# A nanobody against a putative LAGLIDADG homing endonuclease

A proline sits at the heart of a mostly helical patch on the target, a putative LAGLIDADG homing endonuclease from Trebouxiophyceae. Around it lie leucines, serines and charged side chains.

Target sequence: MLELEQKDLLIGCILGDCNVQQNGINYRVAFDHSISQLEYVKWKHLVLQPYTTPIVEYSVYDKRNHKNYKKVRFKTLTKPFFNDYYQIFYTNKVKTIPQNIHEYLKSELALAVWYLDDGALRTDCRGLRLHTNSFSFQEVHLLKNVLKKNFEIDCQIHKQGKGFNIYIGTFNKQSEKFCDIIRPVVASKIPSMLYKFLKPCND

Starting nanobody: QVQLQESGGGLVQAGGSLRLSCAASGSVSGLNYMTWYRQAPGKQREWVATMADNGLTFYASSVEGRFTLSRDNAKNTVYLQMNSLKPEDTAVYYCNLWQGLERYWGQGTQVTVSS

Folding the sequences together gives this model.
């Protein structure tokens, strides 16, 4: 069975960049990142032992730039205990947010991983953003509510194009408070990802 | 195969300063992160500061503005300059080196800040 750290990692990754895939009657989880995040992929792979397949490097040709980009990926083994994650987070093969998300997104590790996957400090130094543009407004609202309920973080929902993102601003130090929760976790577990806390602007 | 030696701890009055050193020896290679932790009696080990391979620094909020990391690459040594010390800074300070996903720890150096 999955240990607590493995469960927390999976919650963060499912909110972020991983994909839960059917393989026969059971499910597996797939991870795919740029080669620049190799240490992050290795960390996810280590945490999910012994349920992993080997990490594979591969190249993708980008027709827009006429360049090859290196990527890294791995999948978990196919196991019945991954089926629950599909049932919780997927509807008709589309990733969704469950009504009871507050029961799953509880740990600082899960929050940190979600940020590492989908978060960024804003270039204008006015806080940070979690990219949730693949979810409906109602689903993003559930995520806003869990940030308040479980982490005491206030945020706003901003429309960007056809989607909605979570904005955690500097008012009442909400972005600072958010980073104070997760930055020590990143430093203690995967310091190569600390760059996600570098301000992309001159102060 | 990597060994870390901390030094520079001691007794200081509140408001004072200390400079800790962490010297790495052995097979130091590749991408790494030199990190300081501290542990007060009866408390969990607490992250203090990290220096990345490219020289960028990261601090816990409780020490930011008071503590400063620097390094001497020729000596494989990272320094923690601790200014405006408070009694709550009293702890054993541990140096840690990340090499890939492997961690190496020093033995620790005691810092005691009297009021």
């Amino acid at each position: 069975m999955l240990e607590l750290e493995q469960k927390d990692l999976l919650i963060g990754c499912i909110l972020g960049d991983c994909n839960v895939q059917q393989n026969g009657i059971n499910y597996r989880v797939a991870f795919d990142h740029s080669i620049s995040q190799l240490e992050y992929v290795k960390w996810k792979h280590l945490v999910l032992q012994p349920y992993t397949t080997p990490i594979v490097e591969y190249s993708v040709y980008d027709k827009r730039n006429h360049k090859n980009y290196k990527k890294v990926r791995f999948k978990t083994l196919t196991k019945p205990f991954f089926n629950d994650y599909y049932q919780i987070f997927y509807t008709n093969k589309v990733k969704t947010i469950p009504q009871n998300i507050h029961e799953y997104l509880k740990s600082e590790l899960a929050l940190a991983v979600w940020y590492l996957d989908d978060g960024a400090l804003r270039t204008d130094c006015r806080g940070l953003r979690l990219h949730t543009n693949s979810f409906s407004f109602q689903e993003v609202h559930l995520l806003k509510n869990v940030l308040k309920k479980n982490f005491e973080i206030d945020c706003q929902i901003h429309k960007q194009g056809k989607g909605f993102n979570i904005y955690i601003g500097t008012f009442n130090k909400q972005s600072e408070k958010f980073c104070d929760i997760i930055r020590p976790v990143v430093a203690s577990k995967i310091p190569s990802m600390l760059y996600k806390f570098l301000k992309p602007c001159n102060d | 195969q990597v060994q870390l030696q901390e030094s520079g701890g001691g007794l200081v009055q509140a408001g004072g300063s200390l400079r800790l050193s962490c010297a790495a020896s052995g097979s130091v290679s590749g991408l790494n992160y030199m990190t300081w932790y501290r542990q007060a009696p009866g408390k969990q080990r607490e992250w203090v500061a990290t220096m990345a391979d490219n020289g960028l620094t990261f601090y816990a909020s409780s020490v930011e503005g008071r503590f400063t990391l620097s390094r001497d690459n020729a000596k494989n040594t990272v320094y923690l300059q601790m200014n405006s010390l408070k009694p709550e800074d009293t702890a054993v300070y541990y140096c840690n080196l990340w090499q890939g996903l492997e961690r190496y720890w020093g033995q620790g150096t005691q810092v005691t800040v009297s009021s």

Numbering is sequential along each chain and follows no antibody scheme. Structures and effects on binding are a prediction model's presumably reasonable guesses, and none has been measured.

At the start, the binder's CDR1 and CDR3 meet that proline, Pro191, while CDR2 covers the target's Leu194 and Leu198. The binder's framework lies along the target helix carrying Asp180 to Ser188. Each mutant is made from, and compared with, the best design so far, called the template.

## 1. Y59I

The binder's Tyr59, in CDR2, only grazes the target's Arg183. With isoleucine here, the mutant ranks far worse, and no reliable binding pose emerges. So faint a contact does not explain the loss; the tyrosine may instead support the nanobody's own structure.

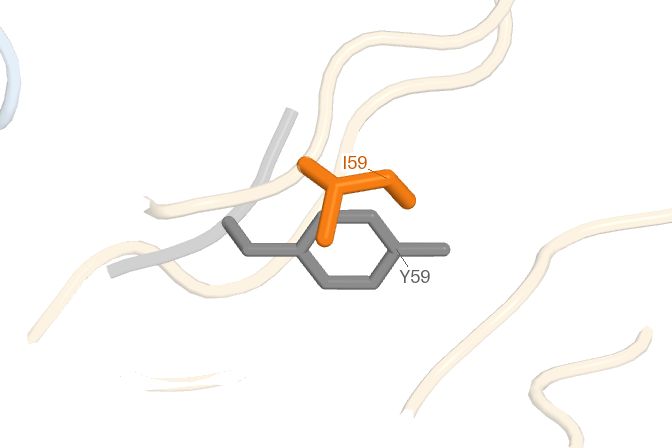
Y59I is shown with the old side chain gray and the new one orange; target residues, blue in close-ups, are too distant to be drawn. These views use one predicted model apiece and draw its polar contacts as dashes; a bond that most other predictions lack is treated as absent in the text.

## 2. S29T

Ser29, in the binder's CDR1, has no stable contact with the target and becomes threonine. Predicted affinity falls sharply. The mutant cannot be placed with confidence, and the contacts offer no explanation, although a branched side chain might disturb the loop.

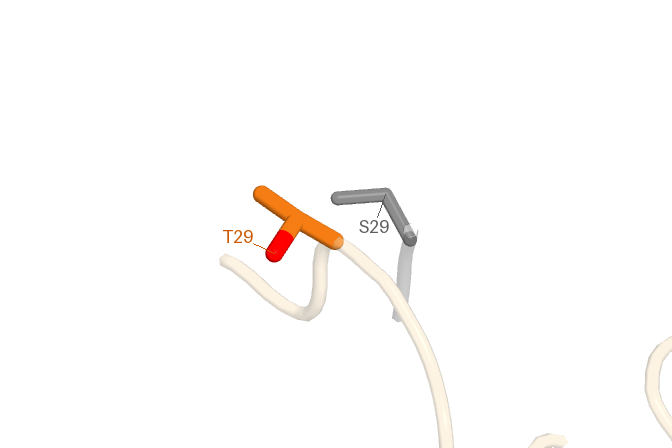
The S29T edit has no target residue near enough to draw.

## 3. Y59N, L101S and R103P

These edits replace the binder's Tyr59, at the fringe of the target's Arg183, and two CDR3 residues: Leu101, which rests against the target's Lys42 and Trp43, and Arg103, which hydrogen-bonds to the target backbone at Ser188. The combination is predicted to be severely damaging, leaving the pose uncertain. Serine offers little hydrophobic surface and proline cannot donate a hydrogen bond, but no single edit can be blamed.

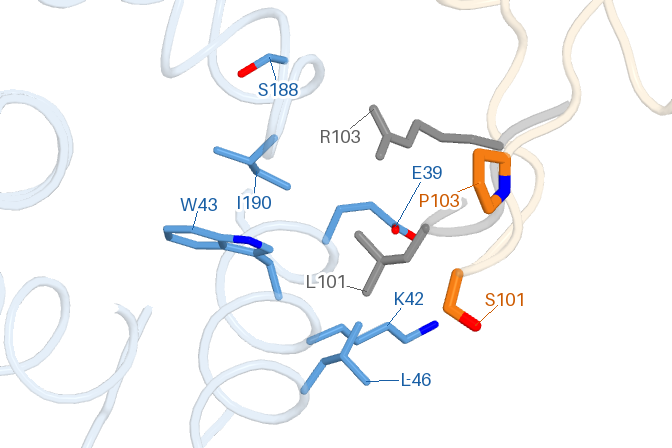
L101S and R103P are laid onto the template's pose near target residues including Lys42, Trp43 and Ser188.

## 4. Y33R, F58P and L101P

The binder's Tyr33 lies against the target's Pro191 and Ser192, its Phe58 against Leu194 and Leu198, and its Leu101 against Lys42 and Trp43. With arginine and two prolines in their places, the mutant greatly underperforms in silico. It has no dependable pose, plausibly because all three loops lose packing groups while the prolines also constrain the backbone.

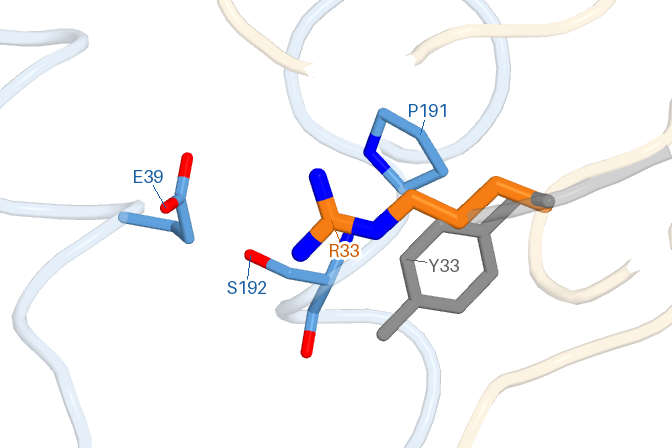
Y33R is overlaid on the template's pose beside the target's Glu39, Pro191 and Ser192.

## 5. Y33G

Glycine removes the side chain of the binder's Tyr33, which covers the target's Pro191 and Ser192. Predicted affinity falls steeply, and no convincing complex forms in the model. This lone edit suggests that the tyrosine matters, since aromatic rings stack well on proline, though added flexibility in CDR1 may contribute.

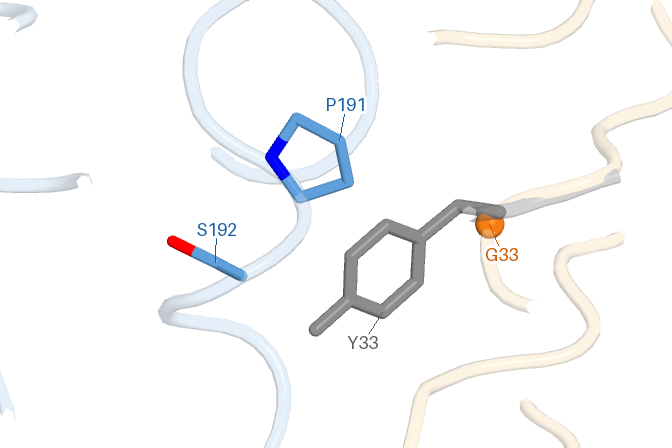
Y33G is placed on the template's pose with the target's Pro191 and Ser192.

## 6. F58I

The binder's Phe58, nestled against the target's Leu194 and Leu198, becomes isoleucine. This mutant ranks worse. Ile58 keeps both leucines and also reaches the target's Arg183 and Phe197, while the binder's Ser61 loses its hydrogen bond to Arg183. A flat ring may fit this surface better than a branched chain, even one with more neighbours.

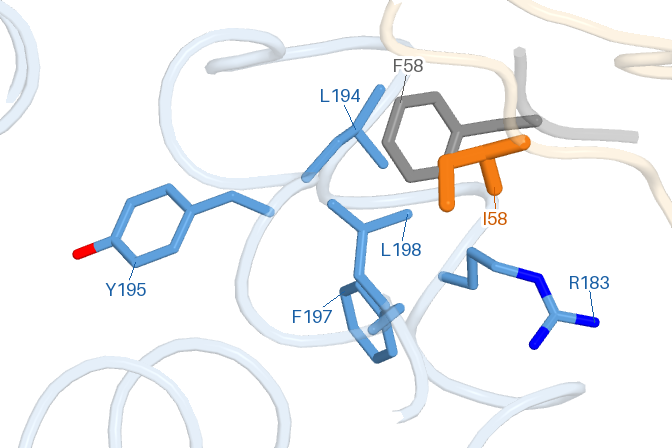
F58I appears among the target's Arg183, Leu194, Tyr195, Phe197 and Leu198.

## 7. L31D

Aspartate replaces the binder's Leu31, a CDR1 residue that brushes the target's Glu39. The edit is predicted to be damaging. Asp31 makes no lasting target contact, and the bond from the binder's Ser61 to the target's Arg183 again disappears. Repulsion between the new carboxylate and Glu39 is a possible cause.

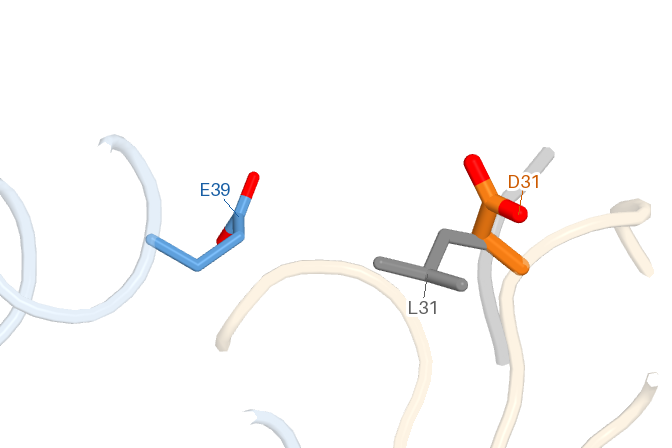
L31D is shown with the target's Glu39.

## 8. F58Y

This edit adds a hydroxyl to the binder's Phe58, the ring on the target's Leu194 and Leu198. The mutant underperforms in silico. Tyr58 touches the same leucines, but the binder's Ser61 no longer bonds to the target's Arg183. The hydroxyl finds no hydrogen-bond partner on the target and may be costly beside a hydrophobic patch.

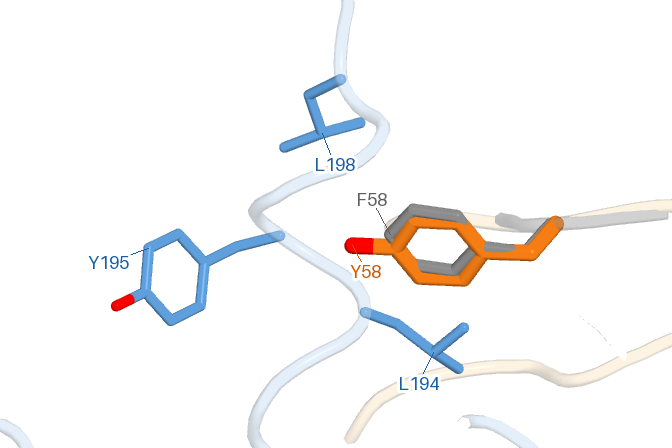
F58Y is drawn with the target's Leu194, Tyr195 and Leu198.

## 9. G100N

Gly100, in the binder's CDR3, has only marginal contact with the target's Glu39 and becomes asparagine. Predicted affinity rises, and G100N enters the template. Asn100 still only skims Glu39, but the binder's Trp98 gains contact with the target's Ile190. The benefit may be indirect, with a less flexible residue settling the loop.

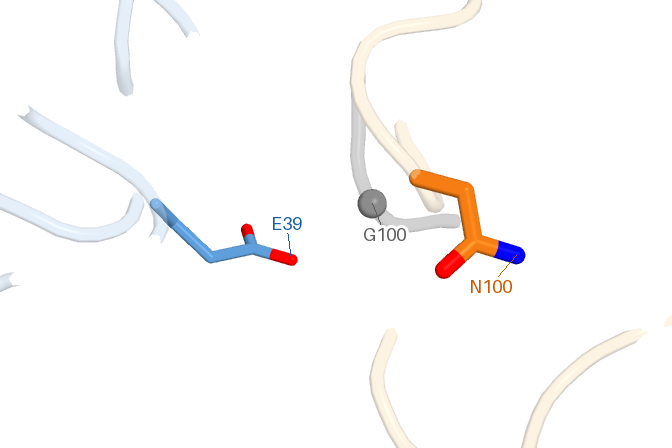
G100N appears alongside the target's Glu39.

## 10. F58W, W98Y and Q99E

In the template, the binder's Phe58 covers the target's Leu194 and Leu198, and its Trp98 lies against the target's Glu39, Ile190 and Pro191. Its Gln99 has no consistent partner. Edited to tryptophan, tyrosine and glutamate respectively, they give a mutant that outperforms the template in silico, and all three are carried forward.

Trp58 keeps both leucines and hydrogen-bonds to the backbone of Leu194. Tyr98 packs against Glu39 and Pro191 and hydrogen-bonds to Glu39, while Glu99 remains unengaged. Elsewhere, the binder's Tyr37 bonds to the target's Ser188, its Arg103 bonds to the backbone of Ala187, and its Leu101 reaches Glu39. Rings that combine packing with a well-placed donor probably help, but the edits' shares cannot be separated.

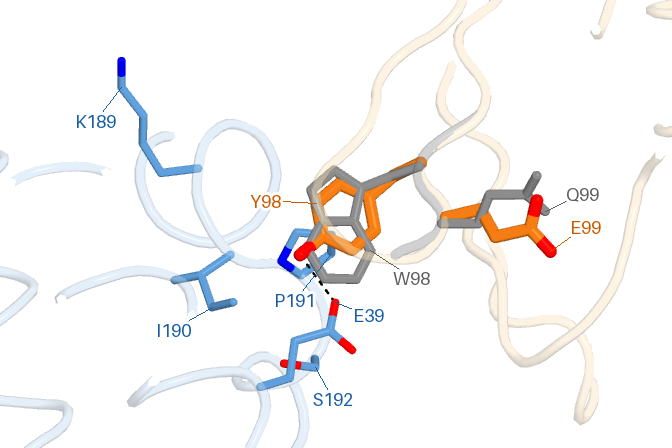
W98Y and Q99E are shown with the target's Glu39, Lys189, Ile190, Pro191 and Ser192.

## 11. Y33V, L101M and R103S

Valine replaces the binder's Tyr33 at the target's Pro191 and Ser192, and methionine replaces its Leu101 at Glu39, Lys42 and Trp43. Serine replaces its Arg103, which bonds to the target backbone at Ala187 and Ser188. The mutant ranks far worse, with no trustworthy pose. Loss of the Tyr33 ring would fit the Y33G result, although either CDR3 edit could add to the harm.

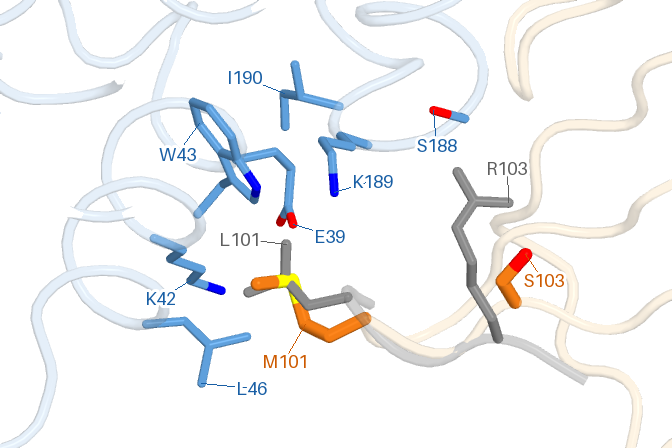
L101M and R103S appear with target residues including Glu39, Lys42, Trp43 and Ser188.

## 12. T50P, Y98L and L101I

The binder's Thr50 touches the target's Leu194, its Tyr98 engages Glu39 and Pro191, and its Leu101 meets Glu39, Lys42 and Trp43. Changing them to proline, leucine and isoleucine is predicted to be highly damaging. New contacts cannot be assigned reliably. Leucine cannot reproduce the tyrosine's hydrogen bond, and proline may distort the strand leading into CDR2, so several causes are plausible.

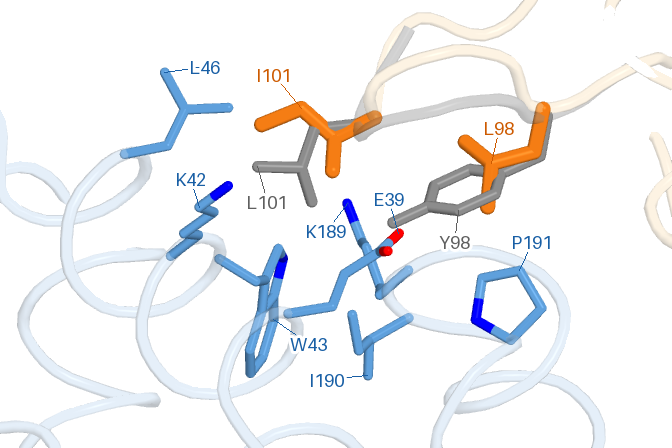
L101I and Y98L are set on the template's pose near target residues including Glu39, Lys42, Trp43 and Pro191.

## 13. Y33P, Y98S and L101V

Both binder tyrosines on the target's Pro191 change here, Tyr33 to proline and Tyr98 to serine. The binder's Leu101, against the target's Glu39, Lys42 and Trp43, shortens to valine. Predicted affinity falls by a wide margin, and the binding pose is unresolved. Stripping both rings from Pro191 is a likely cause, though this mutant does not isolate it.

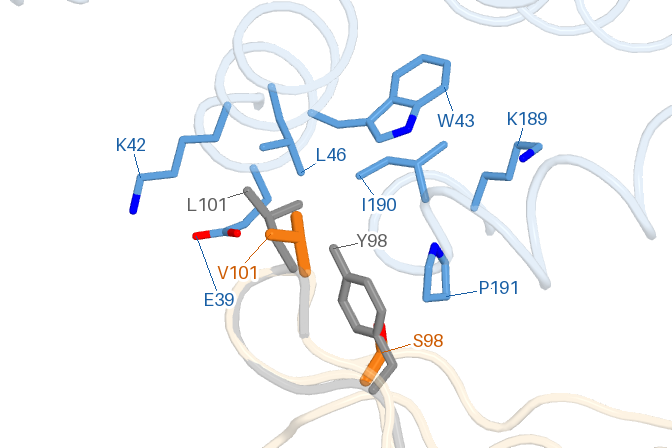
L101V and Y98S are drawn with target residues including Glu39, Lys42, Trp43 and Pro191.

## 14. R103H

The binder's Arg103 leans on the target's Ser188 and bonds to the backbone there and at Ala187. Histidine in its place is predicted to be advantageous, and the edit joins the template. His103 retains only the backbone bond to Ser188, and the binder's Tyr37 loses its hydrogen bond to that serine. The contacts therefore do not explain the gain; a compact, mostly neutral side chain may cost less to immobilize and desolvate.

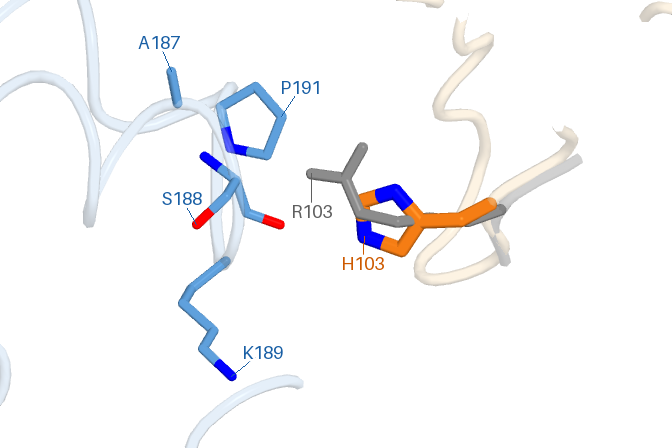
R103H is shown beside the target's Ala187, Ser188, Lys189 and Pro191.

## 15. W58Y

Tyrosine replaces the binder's Trp58, which covers the target's Leu194 and Leu198 and bonds to the Leu194 backbone. The mutant ranks worse, so tryptophan stays. Tyr58 keeps the leucine contacts but lacks the hydrogen bond, suggesting that the indole's breadth and the position of its donor suit this patch.

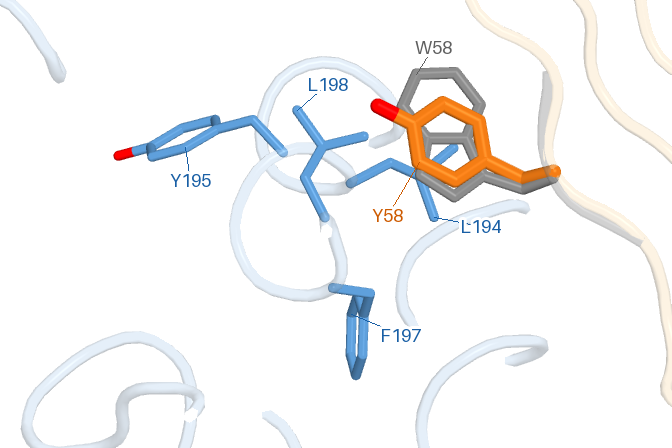
W58Y appears with the target's Leu194, Tyr195, Phe197 and Leu198.

## The best design

The best design is mutant 14, which carries F58W, W98Y, Q99E, G100N and R103H. It ranks far better than the starting nanobody, and its interface is predicted with confidence.

Final sequence: QVQLQESGGGLVQAGGSLRLSCAASGSVSGLNYMTWYRQAPGKQREWVATMADNGLTWYASSVEGRFTLSRDNAKNTVYLQMNSLKPEDTAVYYCNLYENLEHYWGQGTQVTVSS

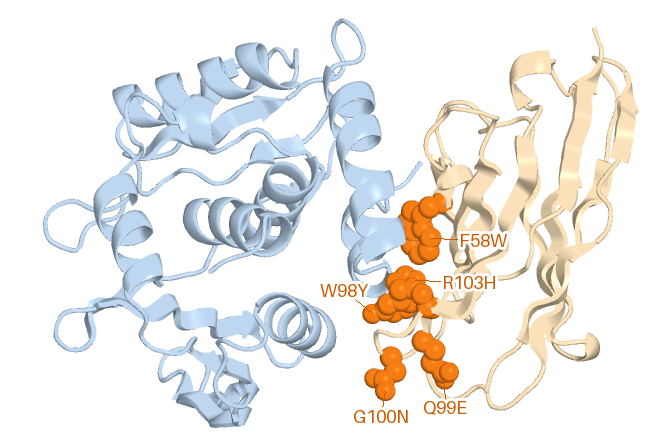
The whole final complex has the target in pale blue and the binder in pale orange, with side chains that differ from the start as orange spheres.

## What this target wants from a binder

The predictions favor aromatic rings around the target's Pro191. The binder supplies Tyr33 and Tyr98, the latter also hydrogen-bonding to the target's Glu39. On the target's Leu194 and Leu198, they favor a broad ring that can donate a hydrogen bond to the backbone, supplied by the binder's Trp58 alongside its Thr50 and Leu56. Tryptophan ranks above tyrosine there, but its advantage over phenylalanine is never tested alone.

In CDR3, the predictions prefer asparagine to glycine at position 100 and histidine to arginine at 103. The binder's Leu101 provides hydrophobic contact with the target's Lys42 and Trp43, although it is only ever edited in combination.

The binder's framework also carries the interface, with Tyr37 on the target's Ser188, Trp47 on Arg183, Pro184 and Ala187, and Ser61 bonded to Asp180. Alternatives at those positions are untested. In the final design, the target's Arg183 bonds to the backbone of the binder's Tyr59, so its earlier bond to Ser61 appears dispensable.

The predictions argue against removing the binder's Tyr33 ring, placing isoleucine or tyrosine at 58, or putting aspartate at 31, near the target's Glu39. Every mutant that introduces proline ranks far worse, though always with other edits present. They also favor keeping the binder's Ser29 and Tyr59, where single edits are predicted to be very damaging despite little or no starting contact with the target.